Editing a nanobody against an Armatimonas protein

The target was a carboxypeptidase regulatory-like domain-containing protein from Armatimonas, possibly a single domain of it: MVSIKVVSEATGSVVRGSRVVVYSGGNHVQYTDDKGLAHFEDVSPGSHTVYIDGKEKGVLYLSGITPVYI

The starting binder was a 123-residue nanobody (VHH): QVQLQESGGGLVQAGGSLRVSCAASGRGSSKLDMAWFRQAPGKEREFLAAMLLNGRTDYGDSVRGRFTISRDYAKNSVDLQLDGLRPEDTAVYYCAAQKLLLDVYKEEFYDYWGQGTQVTVSS

Here is the predicted structure of the unmutated complex.
Amino acid sequence: MVSIKVVSEATGSVVRGSRVVVYSGGNHVQYTDDKGLAHFEDVSPGSHTVYIDGKEKGVLYLSGITPVYI
Amino acid sequence: QVQLQESGGGLVQAGGSLRVSCAASGRGSSKLDMAWFRQAPGKEREFLAAMLLNGRTDYGDSVRGRFTISRDYAKNSVDLQLDGLRPEDTAVYYCAAQKLLLDVYKEEFYDYWGQGTQVTVSS
Repeated sequence: MVSIKVVSEATGSVVRGSRVVVYSGGNHVQYTDDKGLAHFEDVSPGSHTVYIDGKEKGVLYLSGITPVYI
Repeated sequence: QVQLQESGGGLVQAGGSLRVSCAASGRGSSKLDMAWFRQAPGKEREFLAAMLLNGRTDYGDSVRGRFTISRDYAKNSVDLQLDGLRPEDTAVYYCAAQKLLLDVYKEEFYDYWGQGTQVTVSS
């Protein structure tokens, strides 16, 4: 399992309801909760391509909770 | 199986407004990210605006503040309001839709395209 925390660069606050996609042998789609977290139970730690709200964030190493800024 | 039909293009004077509309039909047509692109003669296709399935939107820098994307769920259409039009906005405007829900800014991620509608802005 890996998790992504979406954080706004402009405000420093977590972003709720963002669509987070981890591409790992297919699309894994999750929406951030009220703590700004998207949890991916079927995704192993490692490098994965990440998209947030339709914007490619690139290949990111994911392990535990990884903050990603938008 | 998804079909997109643009409408609303035409001739308008600089400073004017126009509304282009994209009706989507077919199985699964209500479960897509949708976007507007345009292509002027001799230029590459340019991202204008996206409406994500979750209702979030974004705009290309050249049109931010002037263009507004909206979705009509009853008509299953996505509209682009074009305000403050300039001669450089003259182009064919294309509606596009994607199933993959990945990158909304890049044309290669879009599976379905309309035929385009011409917008011409005169001085």

The site lay mostly on the target's strands, combining charged residues (Arg19, Lys55, Glu56), nonpolar and aromatic surfaces (Val21, Val29, Tyr31, Tyr51), the polar Asn27, and loop residues including Arg16, Asp53 and Gly54. The nanobody's CDR1 loop reached target Arg19, its CDR2 lay against Arg19, Asp53 and their surroundings, and its CDR3 stretched from Asn27 to Glu56.

Numbering runs sequentially along each chain, without an antibody scheme, and all edits are in the binder. The structures and binding effects described here, however plausible, were computed and never measured. Each variant was built on the current lead, initially the starting design, and compared with it.

1. L102Q+F109Y changed two CDR3 residues. Leu102 had packed against target Val21, Asn27 and Tyr51, while Phe109 only grazed Tyr51. Set against the current lead, the variant was predicted to be a much weaker binder, and no reliable binding arrangement emerged. Placing a polar amide on a largely nonpolar patch was a plausible cause, though the added hydroxyl at 109 could also have contributed.

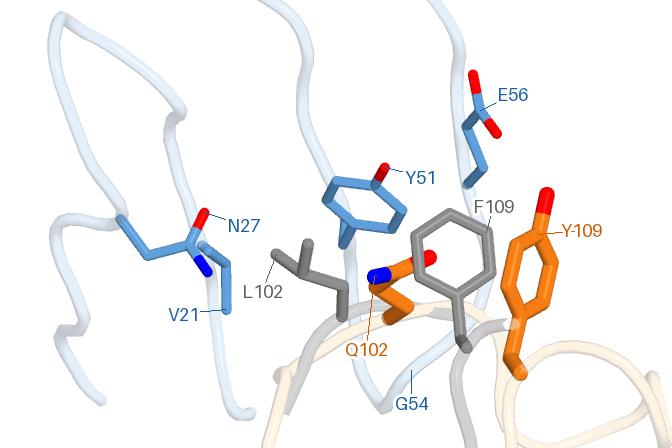
Close-up of L102Q+F109Y near target Val21, Asn27 and Tyr51, with old side chains gray, new ones orange and target residues blue. In every panel, a dashed line is a polar contact in that particular model; the description keeps to bonds found in a majority of the models.

2. R56T+Y105R altered CDR2 and CDR3. Arg56 had hydrogen-bonded to the backbone of target Arg16 and Gly17, and both packed and formed a salt bridge with Asp53. Tyr105 had rested on target Gly54 and Lys55. The prediction was a far poorer binder, with no dependable placement. Threonine lacks arginine's reach and charge, and an arginine at 105 might have been repelled by target Lys55.

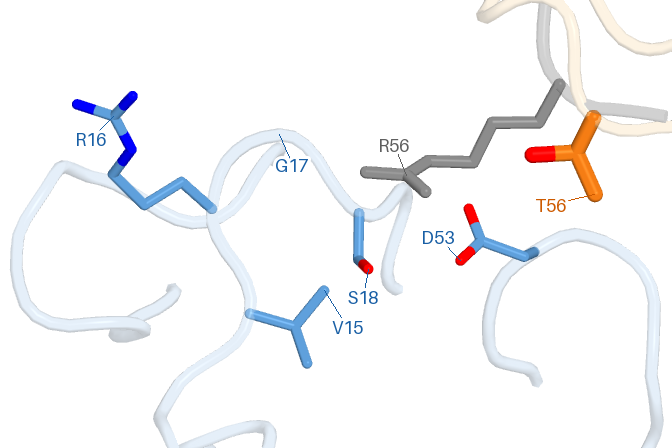
Close-up of R56T near target Arg16, Gly17 and Asp53.

3. L101F+V104I enlarged two hydrophobic CDR3 residues. Leu101 had packed on target Arg19 and made a backbone hydrogen bond with it; Val104 had packed on target Gly54, with a hydrogen bond between their backbones. Introducing the pair raised predicted binding, and it became the current lead. Phe101 lost its hydrogen bond but covered both Arg19 and Val29, while Ile104 kept valine's contacts. Broader nonpolar packing probably outweighed three other losses: binder Asp103 against target Tyr51, Tyr105 against Gly54, and the salt bridge from Lys106 to Glu56.

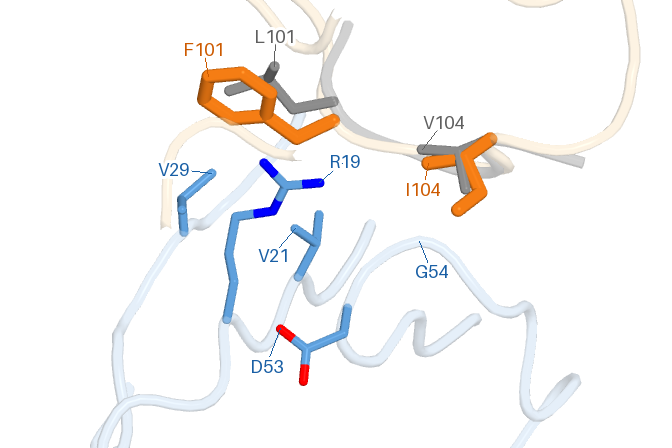
Close-up of L101F+V104I near target Arg19, Val29 and Gly54.

4. S30R+K31N+I104V+E108K touched only one steady contact residue, Ile104, which sat on target Gly54. The predicted effect was strongly unfavorable, and the complex could not be modelled with confidence. Valine offers less packing surface, but with three charge changes alongside it, the cause remained open.

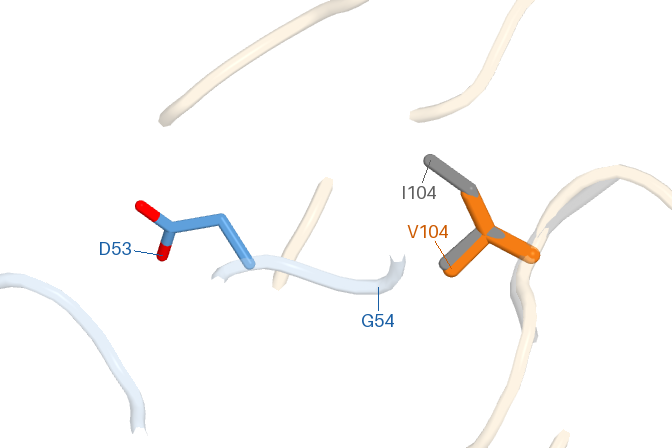
Close-up of I104V near target Asp53 and Gly54, with the variant laid onto the earlier design's pose.

5. S30R+L32V changed two CDR1 residues that had no steady hold on the target. Compared with the current lead, predicted binding was worse. Neither replacement made a lasting contact, so the contacts did not explain the decline.

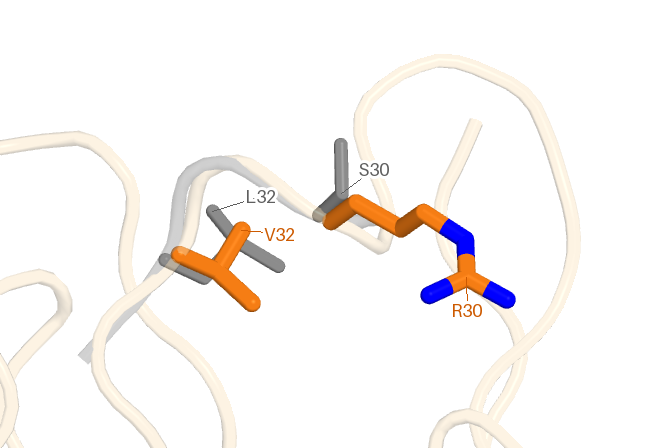
Close-up of S30R+L32V, with no target residue near enough to be drawn.

6. G28N+K31D+L53P+I104V spanned all three binding loops. Gly28 and Lys31 had made no steady contact, Leu53 had brushed target Arg19, and Ile104 had packed and hydrogen-bonded with target Gly54. The modelled interaction lost strength. Pro53 and Val104 kept their predecessors' contacts, and binder Lys106 even regained its salt bridge to target Glu56. Restoring that charge pair was evidently not enough, and the contacts revealed no culprit.

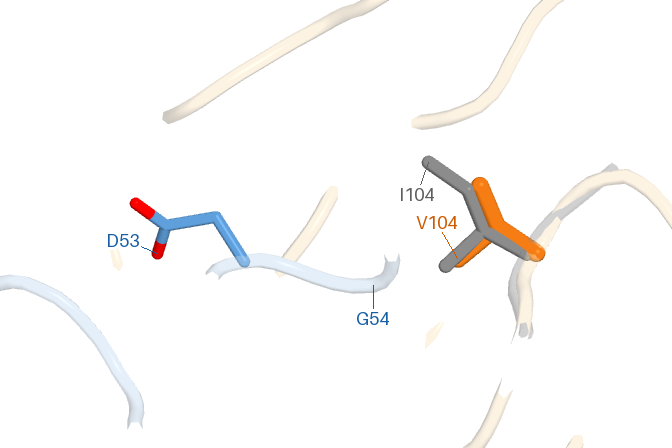
Close-up of I104V near target Asp53 and Gly54.

7. F101E+D103N rearranged charge in CDR3. Phe101 had covered target Arg19 and Val29, and Asp103 had sat near the like-charged target Glu56. The variant was predicted to be a much weaker binder and had no trustworthy pose. On paper, glutamate could pair with Arg19 and asparagine could ease a repulsion, but losing the ring's packing probably cost more than either offered.

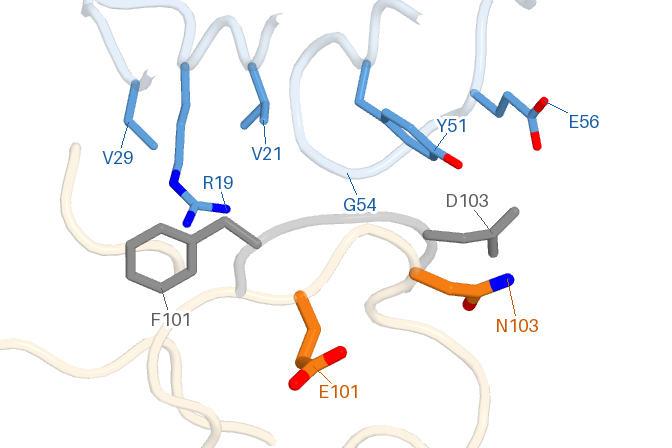
Close-up of F101E+D103N near target Arg19, Val29 and Glu56.

8. D33Y+F101Y edited two partners of target Arg19: Asp33 in CDR1, which formed a salt bridge with it, and Phe101, which packed on it and Val29. This was likely a far poorer binder by prediction, with its placement unresolved. Tyrosine at 33 removed the countercharge, a more obvious liability than the extra hydroxyl at 101, although the two were not separated.

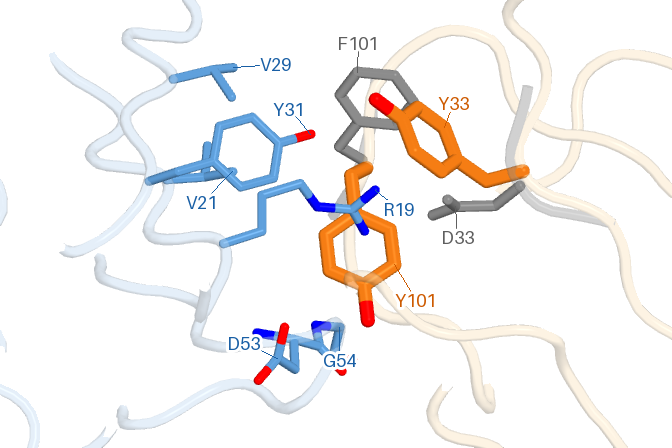
Close-up of D33Y+F101Y near target Arg19 and Val29, with the variant laid onto the earlier design's pose.

9. S30R+K31D+L100N+D111N changed three residues without steady contacts, plus Leu100 in CDR3, which made a backbone hydrogen bond with target Asn27. Introducing these edits raised predicted binding, and all four were carried into the current lead. Asn100 kept the hydrogen bond, and the others still made no lasting contact. A small polar side chain may have suited the neighborhood of Asn27, but no single edit could be credited.

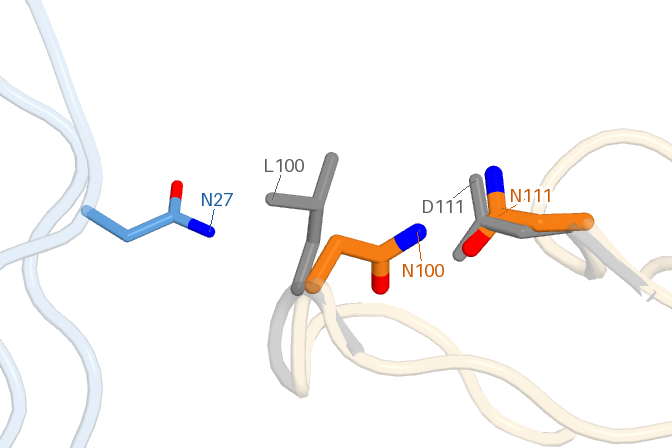
Close-up of L100N+D111N with target Asn27.

10. N100Q+F109L lengthened the residue bonded to target Asn27 and replaced the ring that skimmed target Tyr51. The computed effect was strongly unfavorable. Gln100 preserved the backbone hydrogen bond, but Leu109 had no steady contact, and binder Leu102 stopped packing on Asn27. That loss at an unedited position suggested a shift in how CDR3 sat.

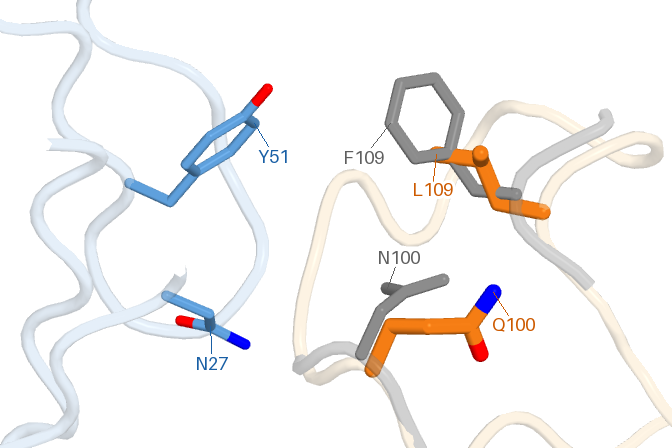
Close-up of N100Q+F109L near target Asn27 and Tyr51.

11. L32V+L53P changed Leu32, which had no steady contact, and Leu53 in CDR2, which lightly touched target Arg19. Predicted binding was better, and the variant became the current lead. Val32 and Pro53 added no contacts, and binder Asn54 lost its packing on target Tyr31. Proline restricts the backbone and may have steadied CDR2. Both edits had appeared in weaker variants (5 and 6), however, so any benefit seemed to depend on the surrounding sequence.

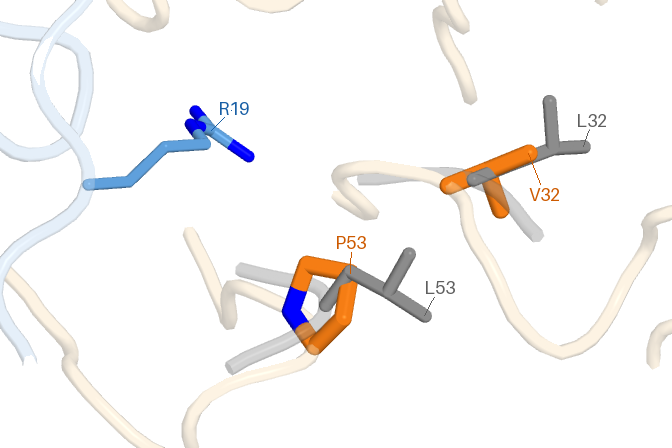
Close-up of L32V+L53P with target Arg19.

12. L52Y+F101D replaced Leu52 in CDR2, which packed on target Arg19 and Asp53, and Phe101, which packed on Arg19 and Val29. The modelled interaction lost a great deal of strength, leaving no credible arrangement. As in variant 7, an acid was probably a poor substitute for the ring, and tyrosine may have crowded the space at 52.

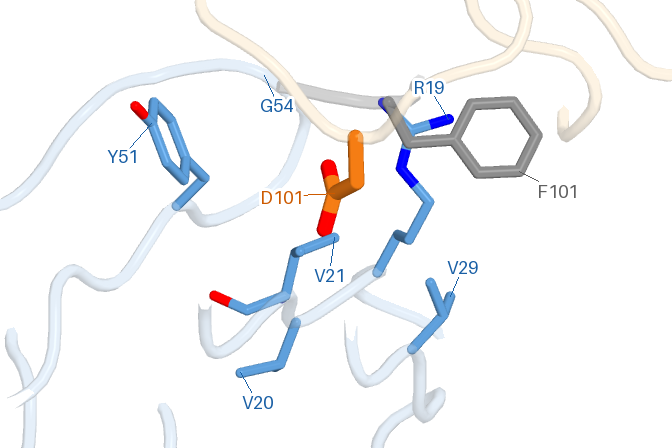
Close-up of F101D near target Arg19, Val21 and Val29, with the variant laid onto the earlier design's pose.

13. L52E+N54Y concerned CDR2 alone. Leu52 had lain against target Arg19 and Asp53, and Asn54 by now hydrogen-bonded to target Asp53 and the backbone of Gly17. The variant was predicted to bind far more weakly and could not be placed reliably. Glutamate would have brought negative charge beside Asp53, while tyrosine was unlikely to reproduce the compact amide's hydrogen bonds.

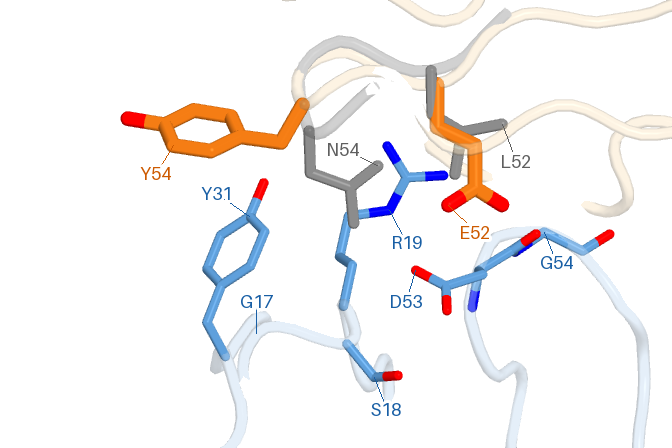
Close-up of L52E+N54Y near target Gly17, Arg19 and Asp53, with the variant laid onto the earlier design's pose.

14. N100L+I104V restored two starting residues, at positions that made backbone hydrogen bonds with target Asn27 and Gly54, respectively. The prediction was a much poorer binder than the current lead. Both bonds survived, as did the packing on Gly54, so the contacts gave no explanation. The result supported keeping Asn100 and Ile104 together, without showing which mattered more.

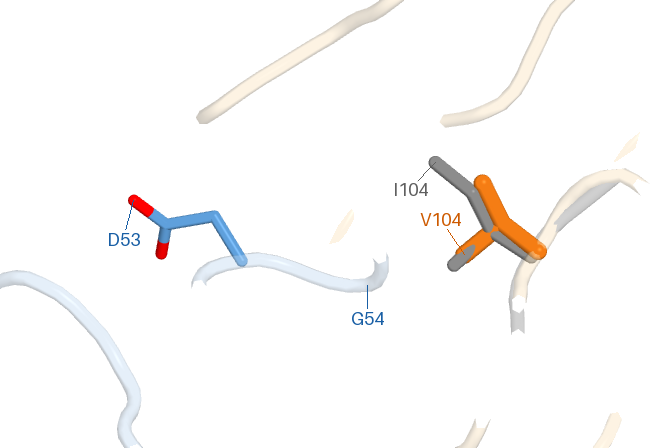
Close-up of I104V near target Asp53 and Gly54.

15. N100L+I104P revisited the same partners of target Asn27 and Gly54. Introducing these edits sharply lowered predicted binding, and this time no convincing pose remained. Proline has no backbone amide hydrogen and constrains the chain, so it may have disrupted the backbone pairing with Gly54 that both valine and isoleucine allowed.

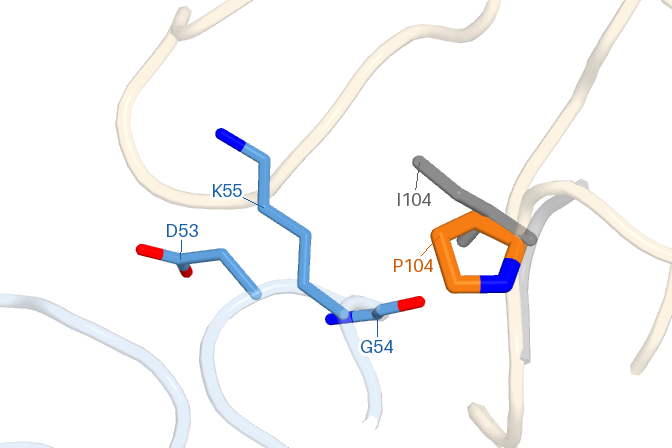
Close-up of I104P near target Asp53, Gly54 and Lys55, with the variant laid onto the earlier design's pose.

16. D58N+I104P changed Asp58, at the edge of CDR2 and in faint contact with target Lys55, along with Ile104 on target Gly54. The predicted effect was strongly unfavorable, again with an uncertain placement. A second such result strengthened the suspicion against proline at 104, though neutralizing an acid near Lys55 might also have hurt.

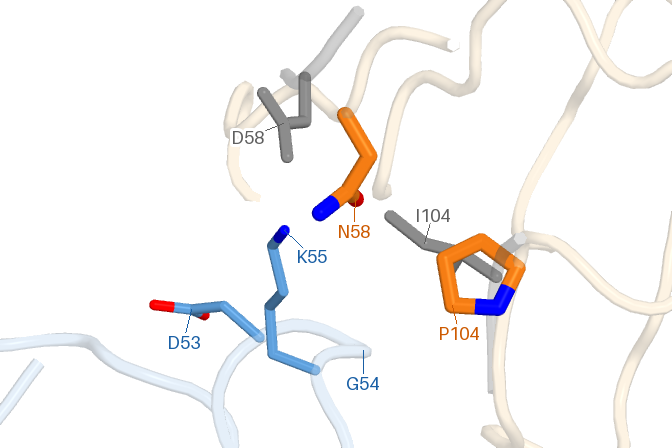
Close-up of D58N+I104P near target Asp53, Gly54 and Lys55.

17. D33S+N54H+F101D+Y105F altered four contact residues. Asp33 had paired with target Arg19, Asn54 had bonded to Gly17 and Asp53, Phe101 had covered Arg19 and Val29, and Tyr105 had packed on Lys55. Computed binding was far worse, with no well-defined complex. Arg19 lost both its established countercharge and its aromatic cover, and an acid at 101 apparently did not compensate.

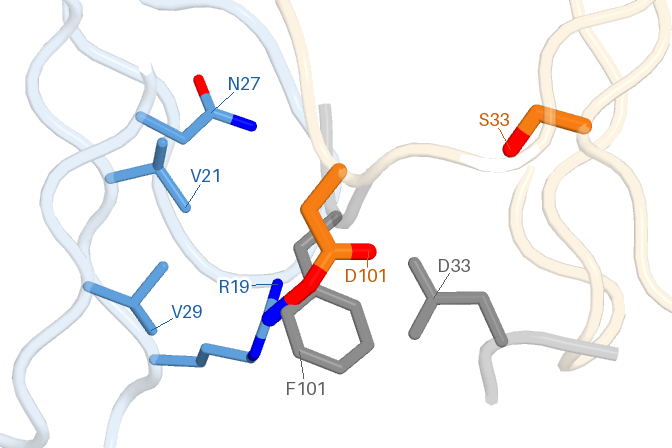
Close-up of D33S+F101D near target Arg19, Val21 and Val29.

18. R56K+L102F changed Arg56, which engaged target Asp53 and hydrogen-bonded to the Arg16 backbone, and Leu102, which packed on target Asn27 and Tyr51. The modelled interaction lost strength. Lys56 kept the packing and salt bridge with Asp53 but dropped the backbone bond. Phe102 retained leucine's partners, and binder Asn54 regained target Tyr31. Arginine's branched tip can serve several acceptors at once, so charge alone probably did not replace it, although the larger residue at 102 may have shared responsibility.

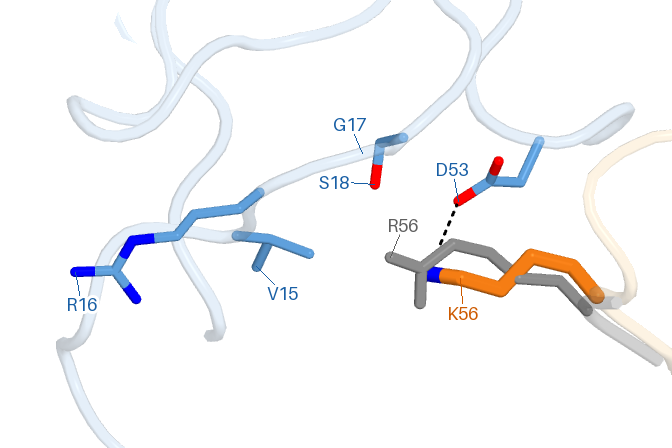
Close-up of R56K near target Arg16, Gly17 and Asp53.

19. D33Q+L52W+N54E+Y105W replaced the salt bridge partner of target Arg19, the leucine on Arg19 and Asp53, the asparagine bonded to Gly17 and Asp53, and the tyrosine on Lys55. The variant was predicted to be a far weaker binder, without a settled pose. Lost charge pairing, bulky tryptophans and a new acid beside target Asp53 were all plausible causes.

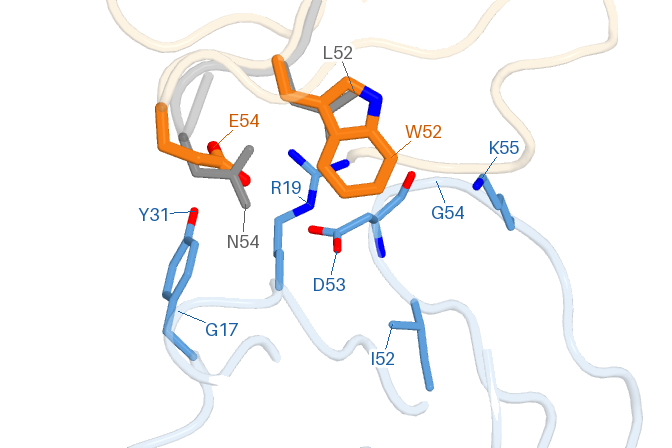
Close-up of L52W+N54E near target Gly17, Arg19 and Asp53, with the variant laid onto the earlier design's pose.

The best design overall was variant 11, carrying S30R+K31D+L32V+L53P+L100N+L101F+V104I+D111N. It was predicted to bind far better than the start, and its interface was modelled with confidence: QVQLQESGGGLVQAGGSLRVSCAASGRGSRDVDMAWFRQAPGKEREFLAAMLPNGRTDYGDSVRGRFTISRDYAKNSVDLQLDGLRPEDTAVYYCAAQKNFLDIYKEEFYNYWGQGTQVTVSS

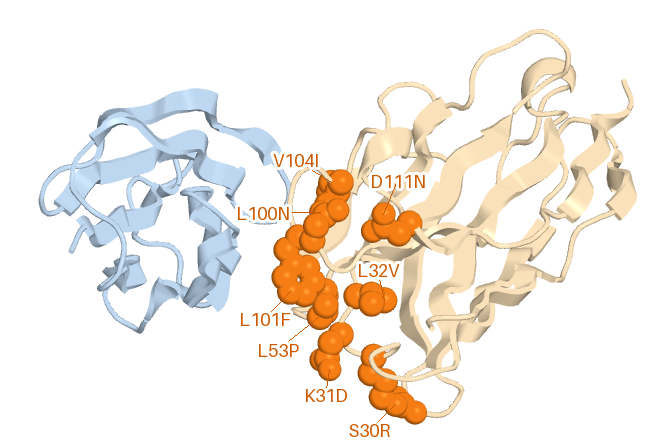
The whole final complex, with the target pale blue, the binder pale orange and side chains that differ from the start as orange spheres.

What this target wants from a binder has to be inferred from grouped edits. Around target Arg19, the predictions favored an acid at binder position 33, a medium-sized hydrophobe at 52, and phenylalanine at 101 reaching across to Val29. Around target Asp53, they favored Asn54 and Arg56, whose side chains could also hydrogen-bond to the target's backbone. Along CDR3, they favored Asn100 beside target Asn27, Leu102 on Asn27 and Tyr51, Ile104 pairing its backbone with Gly54, and Tyr105 against Lys55. Binder Val32 and Pro53 helped as a pair despite making little contact, while the salt bridge to target Glu56 appeared dispensable.

The predictions argued against acids at binder position 101, removing the charge at 33, bulky or acidic residues at 52 and 54, shortening Arg56, glutamine at 102, and proline at 104. Overall, they favored keeping the existing charge pairs with target Arg19 and Asp53 and surrounding them with close nonpolar packing and backbone hydrogen bonds.